# Substitutions in a minibinder against large ribosomal subunit protein uL5

The starting design is a 76-residue minibinder that lays its third and fourth helices, and the loop between them, across strands and loops of large ribosomal subunit protein uL5 from Natranaerobius thermophilus. All structures and binding outcomes here are computed predictions, with nothing measured experimentally.

Target sequence: MARLLEHYRGEVKPKLKDEMGYKNIMEVPKLEKVVVNMGIGDAKDNPKILDNAVENLEQVTGQKPVVTKAKRSIANFKVRQGMPVGCKVTLRGERMYHFLDKLINVALPRVRDFKGVSPKAFDGRGNYSLGLKEQMVFPELEYDDIERVQGMDIIIATTAETDEEAKKLLERLGMPFSG

Starting binder sequence: DILGPYADEIKAGAPFSDELLSAISEHFGEPKDLVAEVLDYVVVRAQAIDPDGFDPRLFANVVYNQLEFEFDRLRQ

Structure prediction before any mutation:
Amino acid sequence: MARLLEHYRGEVKPKLKDEMGYKNIMEVPKLEKVVVNMGIGDAKDNPKILDNAVENLEQVTGQKPVVTKAKRSIANFKVRQGMPVGCKVTLRGERMYHFLDKLINVALPRVRDFKGVSPKAFDGRGNYSLGLKEQMVFPELEYDDIERVQGMDIIIATTAETDEEAKKLLERLGMPFSG
Amino acid sequence: DILGPYADEIKAGAPFSDELLSAISEHFGEPKDLVAEVLDYVVVRAQAIDPDGFDPRLFANVVYNQLEFEFDRLRQ
Repeated sequence: MARLLEHYRGEVKPKLKDEMGYKNIMEVPKLEKVVVNMGIGDAKDNPKILDNAVENLEQVTGQKPVVTKAKRSIANFKVRQGMPVGCKVTLRGERMYHFLDKLINVALPRVRDFKGVSPKAFDGRGNYSLGLKEQMVFPELEYDDIERVQGMDIIIATTAETDEEAKKLLERLGMPFSG
Repeated sequence: DILGPYADEIKAGAPFSDELLSAISEHFGEPKDLVAEVLDYVVVRAQAIDPDGFDPRLFANVVYNQLEFEFDRLRQ
């Protein structure tokens, strides 16, 4: 079982119940899913770079990514509907908690000049997003595994109804918010 | 955060207002013509992530991160 999932069930969930004043343990917010995306600016012209990004994302998450495809054409970039633009993975359950544990405790500390993640990147409904500039912050990836440095988007969906509740959940899971 | 006031416009896609393009240009220090091209591409790419669609604020945050990635890459 994932360390962070055990931590959530044993410590975070009860503490949130007390701190936020929930009447029922079932009301305590939890993580729903994590979407990890790698946008590849030249995916159509560089299938090797896209293939490498898919491999890197699978190594980091332990789950096979899907290739994302443009939903409409972009004349200036010669991208047509259906052409590849990146890859993503949607994590749930134990894989989600394993990934978040690595993100918070291993990857984020390795970010250059790390000053915390933004406390303002919530959507008003308890969902959060952050960007990483380099996939190399994850320890699974070595120099030989990477064709090119790529950014990553990490989207965290929760069952929280408000951003305040979601922020408290993520803080208790160890998310290092700035300020 | 700079994109928050424009979130609905960003999710709706091109064409983008001059105010939005100017805000991005000033923030990243890039020419408006380049911003217009990169933003259009990034929005299409971000739309491909979630078939159900993100809330405009969440979508704008993803777009911001991707703009940052692209402009950093172009400077190298």

On binder helix 3, Tyr41 lies among target Ile74, Phe77, Val79 and Val85 and hydrogen-bonds to the backbone of target Ile40 and Gly41. On helix 4, Leu58 and Val62 cover target Ile155, while Phe69 rests against target residues including Leu132 and Met152. All substitutions are in the binder, and each variant is compared with the baseline, the best design up to that point.

Variant 1. Asn61→Leu is predicted to strengthen binding. The asparagine, on helix 4, touches target Ala121 and hydrogen-bonds to its backbone. Leucine gives up that bond but keeps the contact and also reaches target Phe122 and Ser129. Nearby, binder Asn65 gains a hydrogen bond to Ser129, while binder Leu58 loses contact with target Tyr128 and Ser129. Broader nonpolar coverage appears to be worth more here than the polar bond. This variant becomes the baseline.

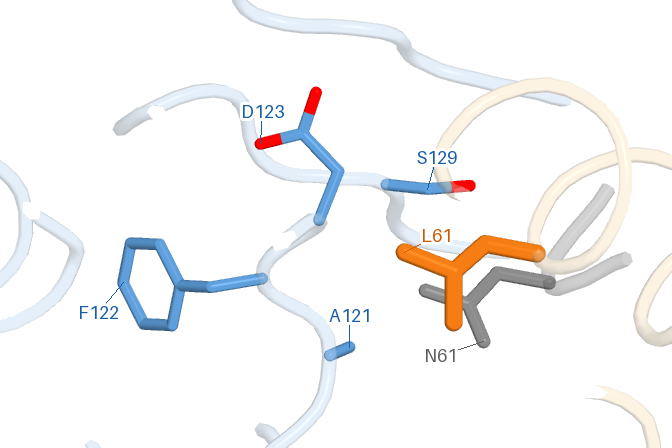
Asn61→Leu beside target Ala121, Phe122 and Ser129, with the old side chain gray, the new one orange and target residues blue. These views use one predicted model apiece and draw its polar contacts as dashes; the text counts only contacts that most of the models share.

Variant 2. Tyr41→Glu + Leu58→Arg + Val62→Gln ranks far worse, and the binder can no longer be placed reliably. In the baseline, Tyr41 bonds to the target backbone and meets target Ile74 and Val79, while Leu58 and Val62 share target Ile155. Charged or polar replacements probably undermine hydrophobic packing on both helices at once, though their separate effects are unknown.

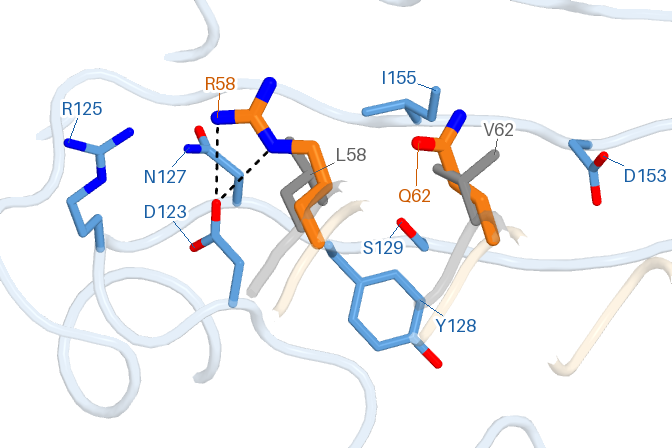
Leu58→Arg and Val62→Gln, with target Asp123, Asn127, Asp153 and Ile155.

Variant 3. Asp50→Gln is a poorer predicted binder. The salt bridge from this loop position to target Lys33 becomes a hydrogen bond, and the lost charge attraction is a plausible cause. Contacts also disappear elsewhere, including the salt bridge between binder Glu68 and target Lys133, so the cost may not be purely local. Asp50 is retained.

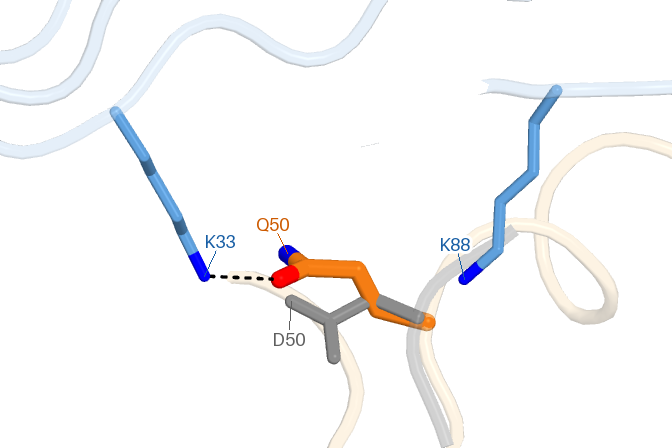
Asp50→Gln, with target Lys33 and Lys88.

Variant 4. Asp33→Glu + Arg45→Gln + Asp55→Ser is predicted to improve binding greatly. In the loop, Asp55 holds a negative charge close to target Asp123, whereas serine hydrogen-bonds to it. On helix 3, Gln45 keeps the arginine's contacts with target Gly39 and Val85 and adds a hydrogen bond to the Val85 backbone. Position 33 has no consistent target contact in either form. Relief of repulsion and the new bonds probably outweigh the loss of the bridge from binder Asp50 to target Lys33, but no substitution can be credited alone. All three enter the baseline.

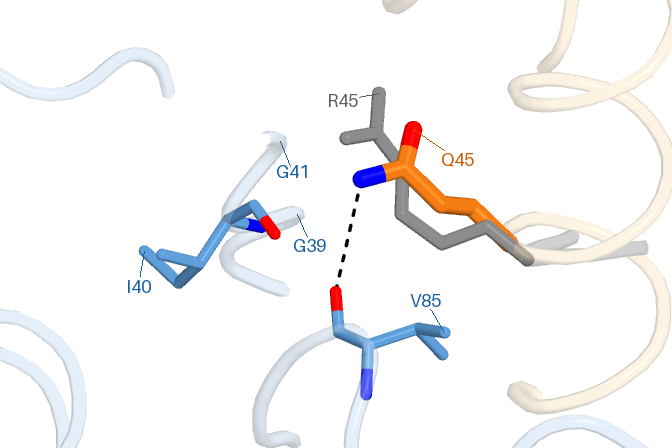
Arg45→Gln, with target Gly39, Ile40, Gly41 and Val85.

Variant 5. Val44→Trp + Ala48→Tyr + Pro51→Asp ranks far worse and is not kept. On helix 3, tryptophan extends the valine's contacts to target Lys69, Lys71 and Val85, and tyrosine reaches beyond target Thr68 to Lys71. Asp51 forms a salt bridge with target Lys88. However, binder Tyr41 loses its bond to target Gly41, bonds to the backbone of target Val85 and leaves Val79. The large rings may shift the helix, adding contact at the expense of fit.

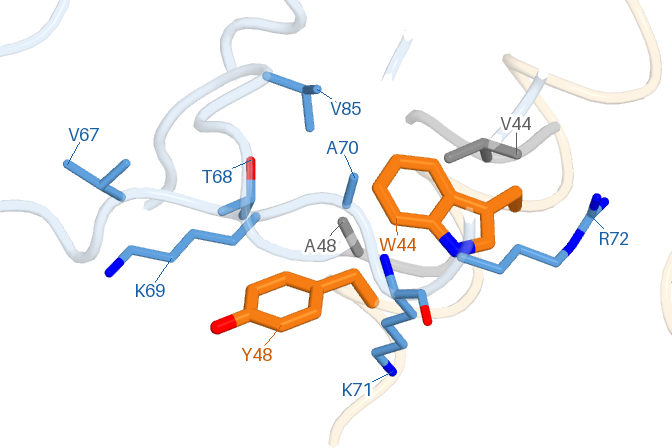
Val44→Trp and Ala48→Tyr, with target Thr68, Lys69, Ala70, Lys71 and Arg72.

Variant 6. Gly4→Arg leaves predicted binding about the same. The glycine, in a loop near the binder's amino terminus, makes no lasting target contact, and arginine only grazes target Lys120 and Phe122. A flexible side chain at the rim probably buries too little surface to matter. Gains elsewhere, such as binder Phe54 meeting target Ile155, bring no clear benefit, and the baseline stands.

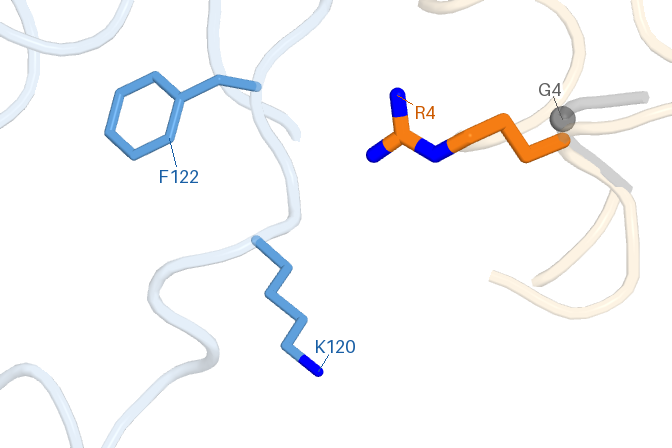
Gly4→Arg, with target Lys120 and Phe122.

Variant 7. Gln47→Trp + Leu58→Phe + Val62→Tyr is a much poorer predicted binder, for which no dependable bound arrangement emerges. In the baseline, Gln47 only brushes target Lys71 and Arg72, whereas Leu58 and Val62 sit directly against target Ile155. Aromatic rings may be too bulky for the space between helix 4 and the target's strands, although a cost from Trp47 cannot be excluded.

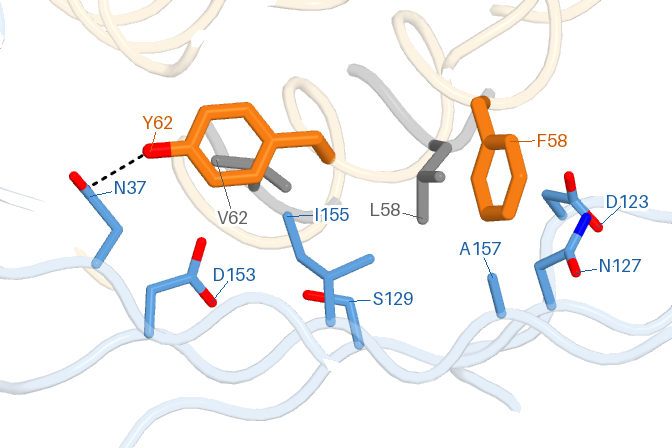
Leu58→Phe and Val62→Tyr, with target Asn127, Ser129, Asp153 and Ile155.

Variant 8. Glu37→Met + Val38→Arg + Asn65→Leu is predicted to impair binding severely, and the binder's placement becomes uncertain. In the baseline, Glu37 touches target Asn76, Val38 skims target Phe77, and Asn65 lies against target Gly131 while hydrogen-bonding to Ser129. A leucine side chain cannot make that bond, and arginine brings bulk and charge to position 38. Either could contribute, but there are no trustworthy new contacts to decide the matter.

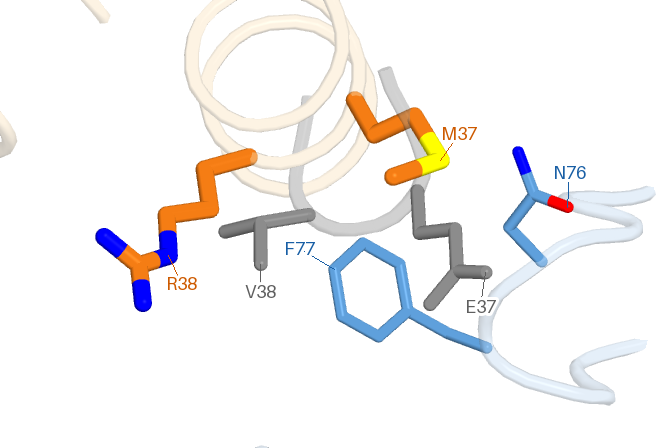
Glu37→Met and Val38→Arg, with target Asn76 and Phe77.

Variant 9. Glu37→Lys + Val38→Leu + Ala48→Gln ranks about level with the baseline and is not adopted. Lys37 and Leu38 both settle against target Phe77, and Gln48 extends from target Thr68 to Lys69 and Lys71. Meanwhile binder Leu61 loses target Phe122, and binder Gln66 loses its hydrogen bond to target Asp153. Gains along helix 3 may be offset by losses along helix 4.

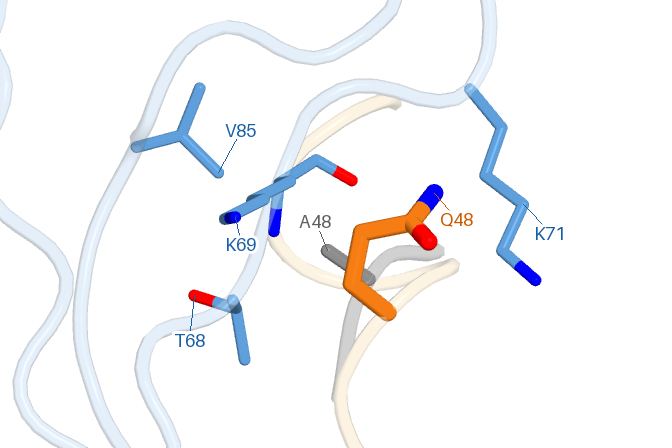
Ala48→Gln, with target Thr68, Lys69 and Lys71.

Variant 10. Leu58→Lys is predicted to weaken binding sharply. Leucine contacts target Asp123, Asn127 and Ile155, but lysine keeps only Asp123 and forms no salt bridge with it. The hydrogen bond from binder Ser55 to that aspartate also disappears. This single substitution suggests that position 58 needs to cover the nonpolar Ile155, and that a nearby acid is not enough to accommodate a positive charge. Leu58 stays.

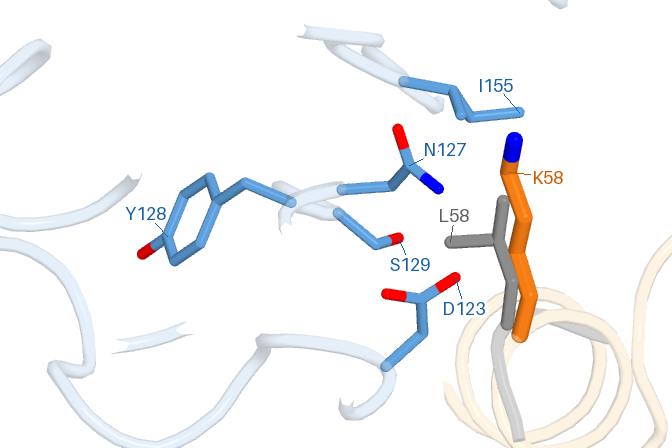
Leu58→Lys, with target Asp123, Asn127 and Ile155.

Variant 11. Glu37→Leu + Leu61→Phe + Arg73→Lys ranks far worse. Leu37 adds contact with target Phe77, but Phe61 retains only target Ala121, losing Phe122 and Ser129. Near the end of helix 4, Lys73 gives up the arginine's contact with target Gly41 and remains close to the like-charged target Arg148. Binder Tyr41 also loses its bond to target Ile40. A flat ring may fit position 61 less well than leucine, though the other substitutions could share the cost.

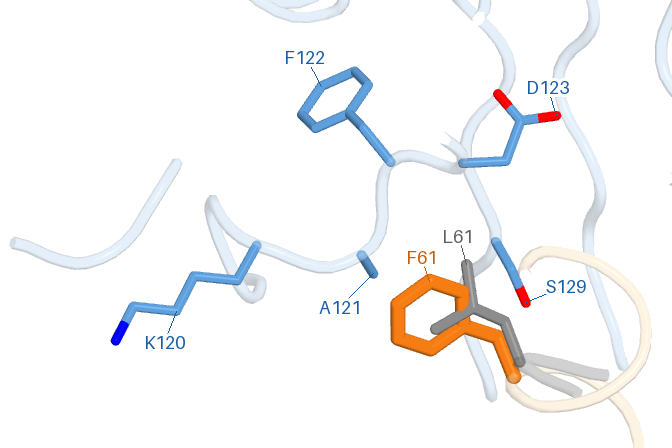
Leu61→Phe, with target Ala121, Phe122 and Ser129.

Variant 12. Asp40→Glu + Leu61→His + Arg73→Lys is a far poorer predicted binder. On helix 3, the longer Glu40 abandons the salt bridge to target Arg72 for contact with target Ile74 and a bond to the Ala75 backbone. His61 bonds to the backbone of target Phe122 but lacks leucine's packing there and at Ser129. Lys73 again leaves target Gly41, now bonding to target Gln150. The new hydrogen bonds apparently do not repay the lost packing and charge pairing.

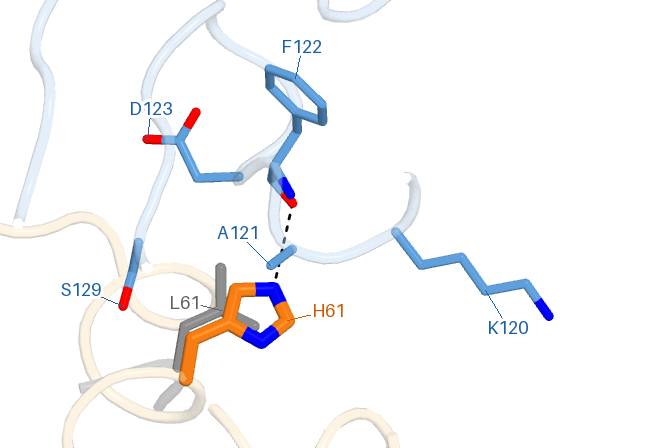
Leu61→His, with target Ala121, Phe122 and Ser129.

Variant 13. Asn65→Ser + Asp72→Ser + Arg73→His is predicted to impair binding heavily. All three helix 4 side chains become shorter and make only glancing contact. Position 65 loses its hydrogen bond to target Ser129, position 72 its salt bridge with target Lys133, and position 73 its contact with target Gly41. Removing the like-charge pairing with target Arg148 does not rescue the variant, which suggests that this stretch needs enough reach to engage the target.

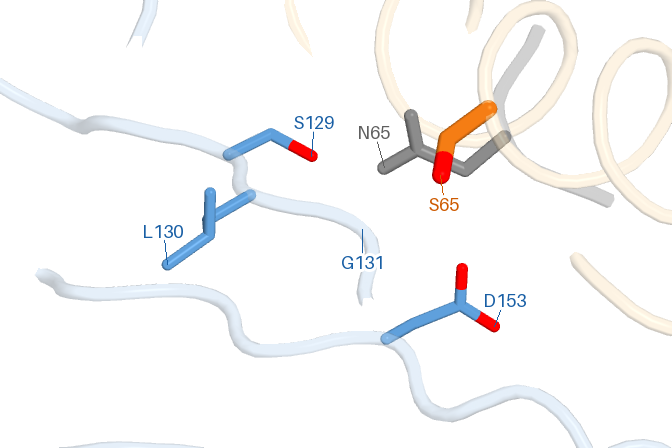
Asn65→Ser, with target Ser129, Leu130, Gly131 and Asp153.

Variant 14. Gly4→Arg + Asp8→Glu + Pro51→Asp ranks better than the baseline, which is still variant 4. Pro51 scarcely meets the target, whereas aspartate forms a salt bridge with target Lys88. Binder Asp52 gains another with target Lys33, and binder Ile49 trades its backbone bond to target Lys88 for packing against Thr68 and Lys88. Arg4, neutral when tried alone, remains marginal, and position 8 on helix 1 stays out of steady contact. The acidic loop is the likeliest source of the gain, although Asp51 is never tested alone and its bridge does not save variant 5. All three substitutions are carried forward.

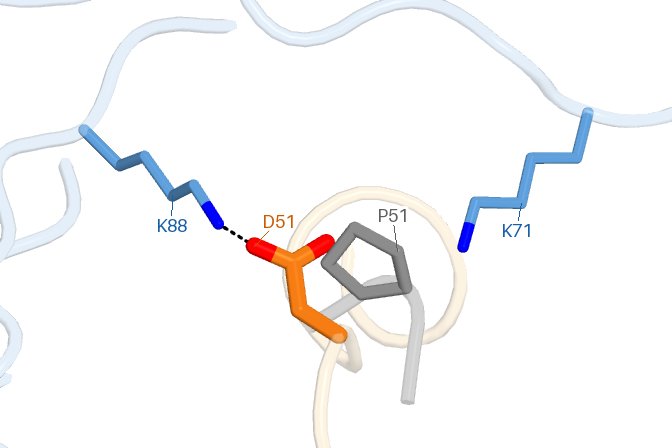
Pro51→Asp, with target Lys71 and Lys88.

Variant 15. Asp40→Trp + Ile49→His + Leu58→Lys is predicted to weaken binding greatly. Trp40 lies against target Ile74 and Phe77 but forfeits the salt bridge to target Arg72. His49 keeps the isoleucine's contacts and adds hydrogen bonds to target Thr68 and Lys88. Lys58 again loses target Ile155. Given variant 10, the lysine could explain the result by itself, so the other two substitutions cannot be judged.

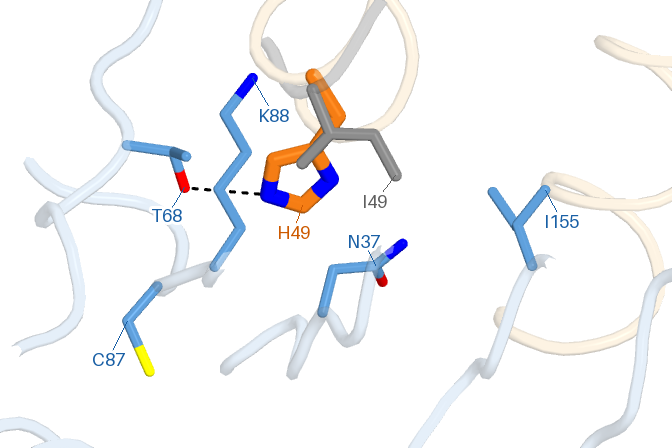
Ile49→His, with target Asn37, Thr68 and Lys88.

Variant 16. Arg57→Lys + Leu61→His + Gln66→Arg ranks much worse. On helix 4, Lys57 loses the arginine's bond to the backbone of target Lys120. His61 bonds to the backbone of target Ala121, as the original asparagine does, and no longer reaches target Ser129. Arg66 gains a salt bridge with target Asp153 and a bond to target Gly39, but binder Asn65 loses its bonds to Ser129 and Asp153. Disruption of this polar network may outweigh the new bridge.

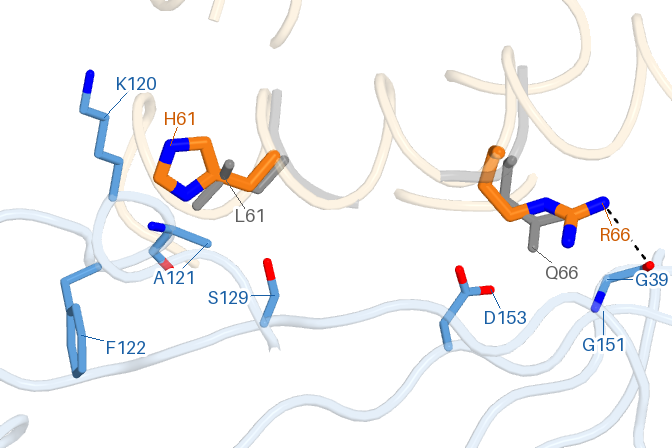
Leu61→His and Gln66→Arg, with target Gly39, Ala121, Phe122, Ser129 and Asp153.

The best design overall is variant 14, a far better predicted binder than the start, with a confidently modelled interface. It carries Gly4→Arg + Asp8→Glu + Asp33→Glu + Arg45→Gln + Pro51→Asp + Asp55→Ser + Asn61→Leu.

Final binder sequence: DILRPYAEEIKAGAPFSDELLSAISEHFGEPKELVAEVLDYVVVQAQAIDDDGFSPRLFALVVYNQLEFEFDRLRQ

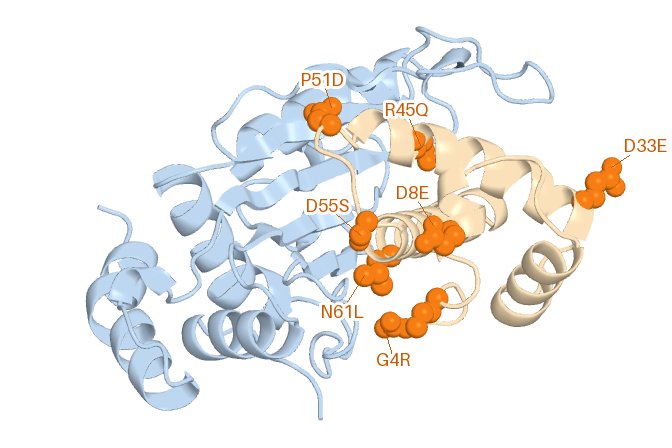
The final complex, with the target pale blue, the binder pale orange and side chains that differ from the start as orange spheres.

Against this target, the predictions favor a closely fitted nonpolar core. On binder helix 3, this means aromatic Tyr41, which also bonds to the target backbone, and compact Val44. On helix 4, it means aliphatic Leu58 and Val62 over target Ile155, and Leu61 beside target Ala121, Phe122 and Ser129. The two leucines have the most direct support, while binder Phe69 is well packed but untested.

Around that core, the predictions favor matched polar groups. Binder acids at positions 40, 51 and 52 face target Arg72, Lys88 and Lys33, respectively, and those at 68 and 72 face target Lys133. Neutral hydrogen-bonding side chains appear to suit binder position 45 by the target Val85 backbone, position 55 by target Asp123, and position 65 by target Ser129 and Asp153.

The predictions disfavor lysine at binder position 58 and replacing the acid at 50 with glutamine. On the less certain evidence of combined substitutions, they also disfavor rings at 44, 58, 61 and 62, an acid facing target Asp123, and shortened side chains toward the end of helix 4. Extra contacts seem to offer little when they displace ones that already fit.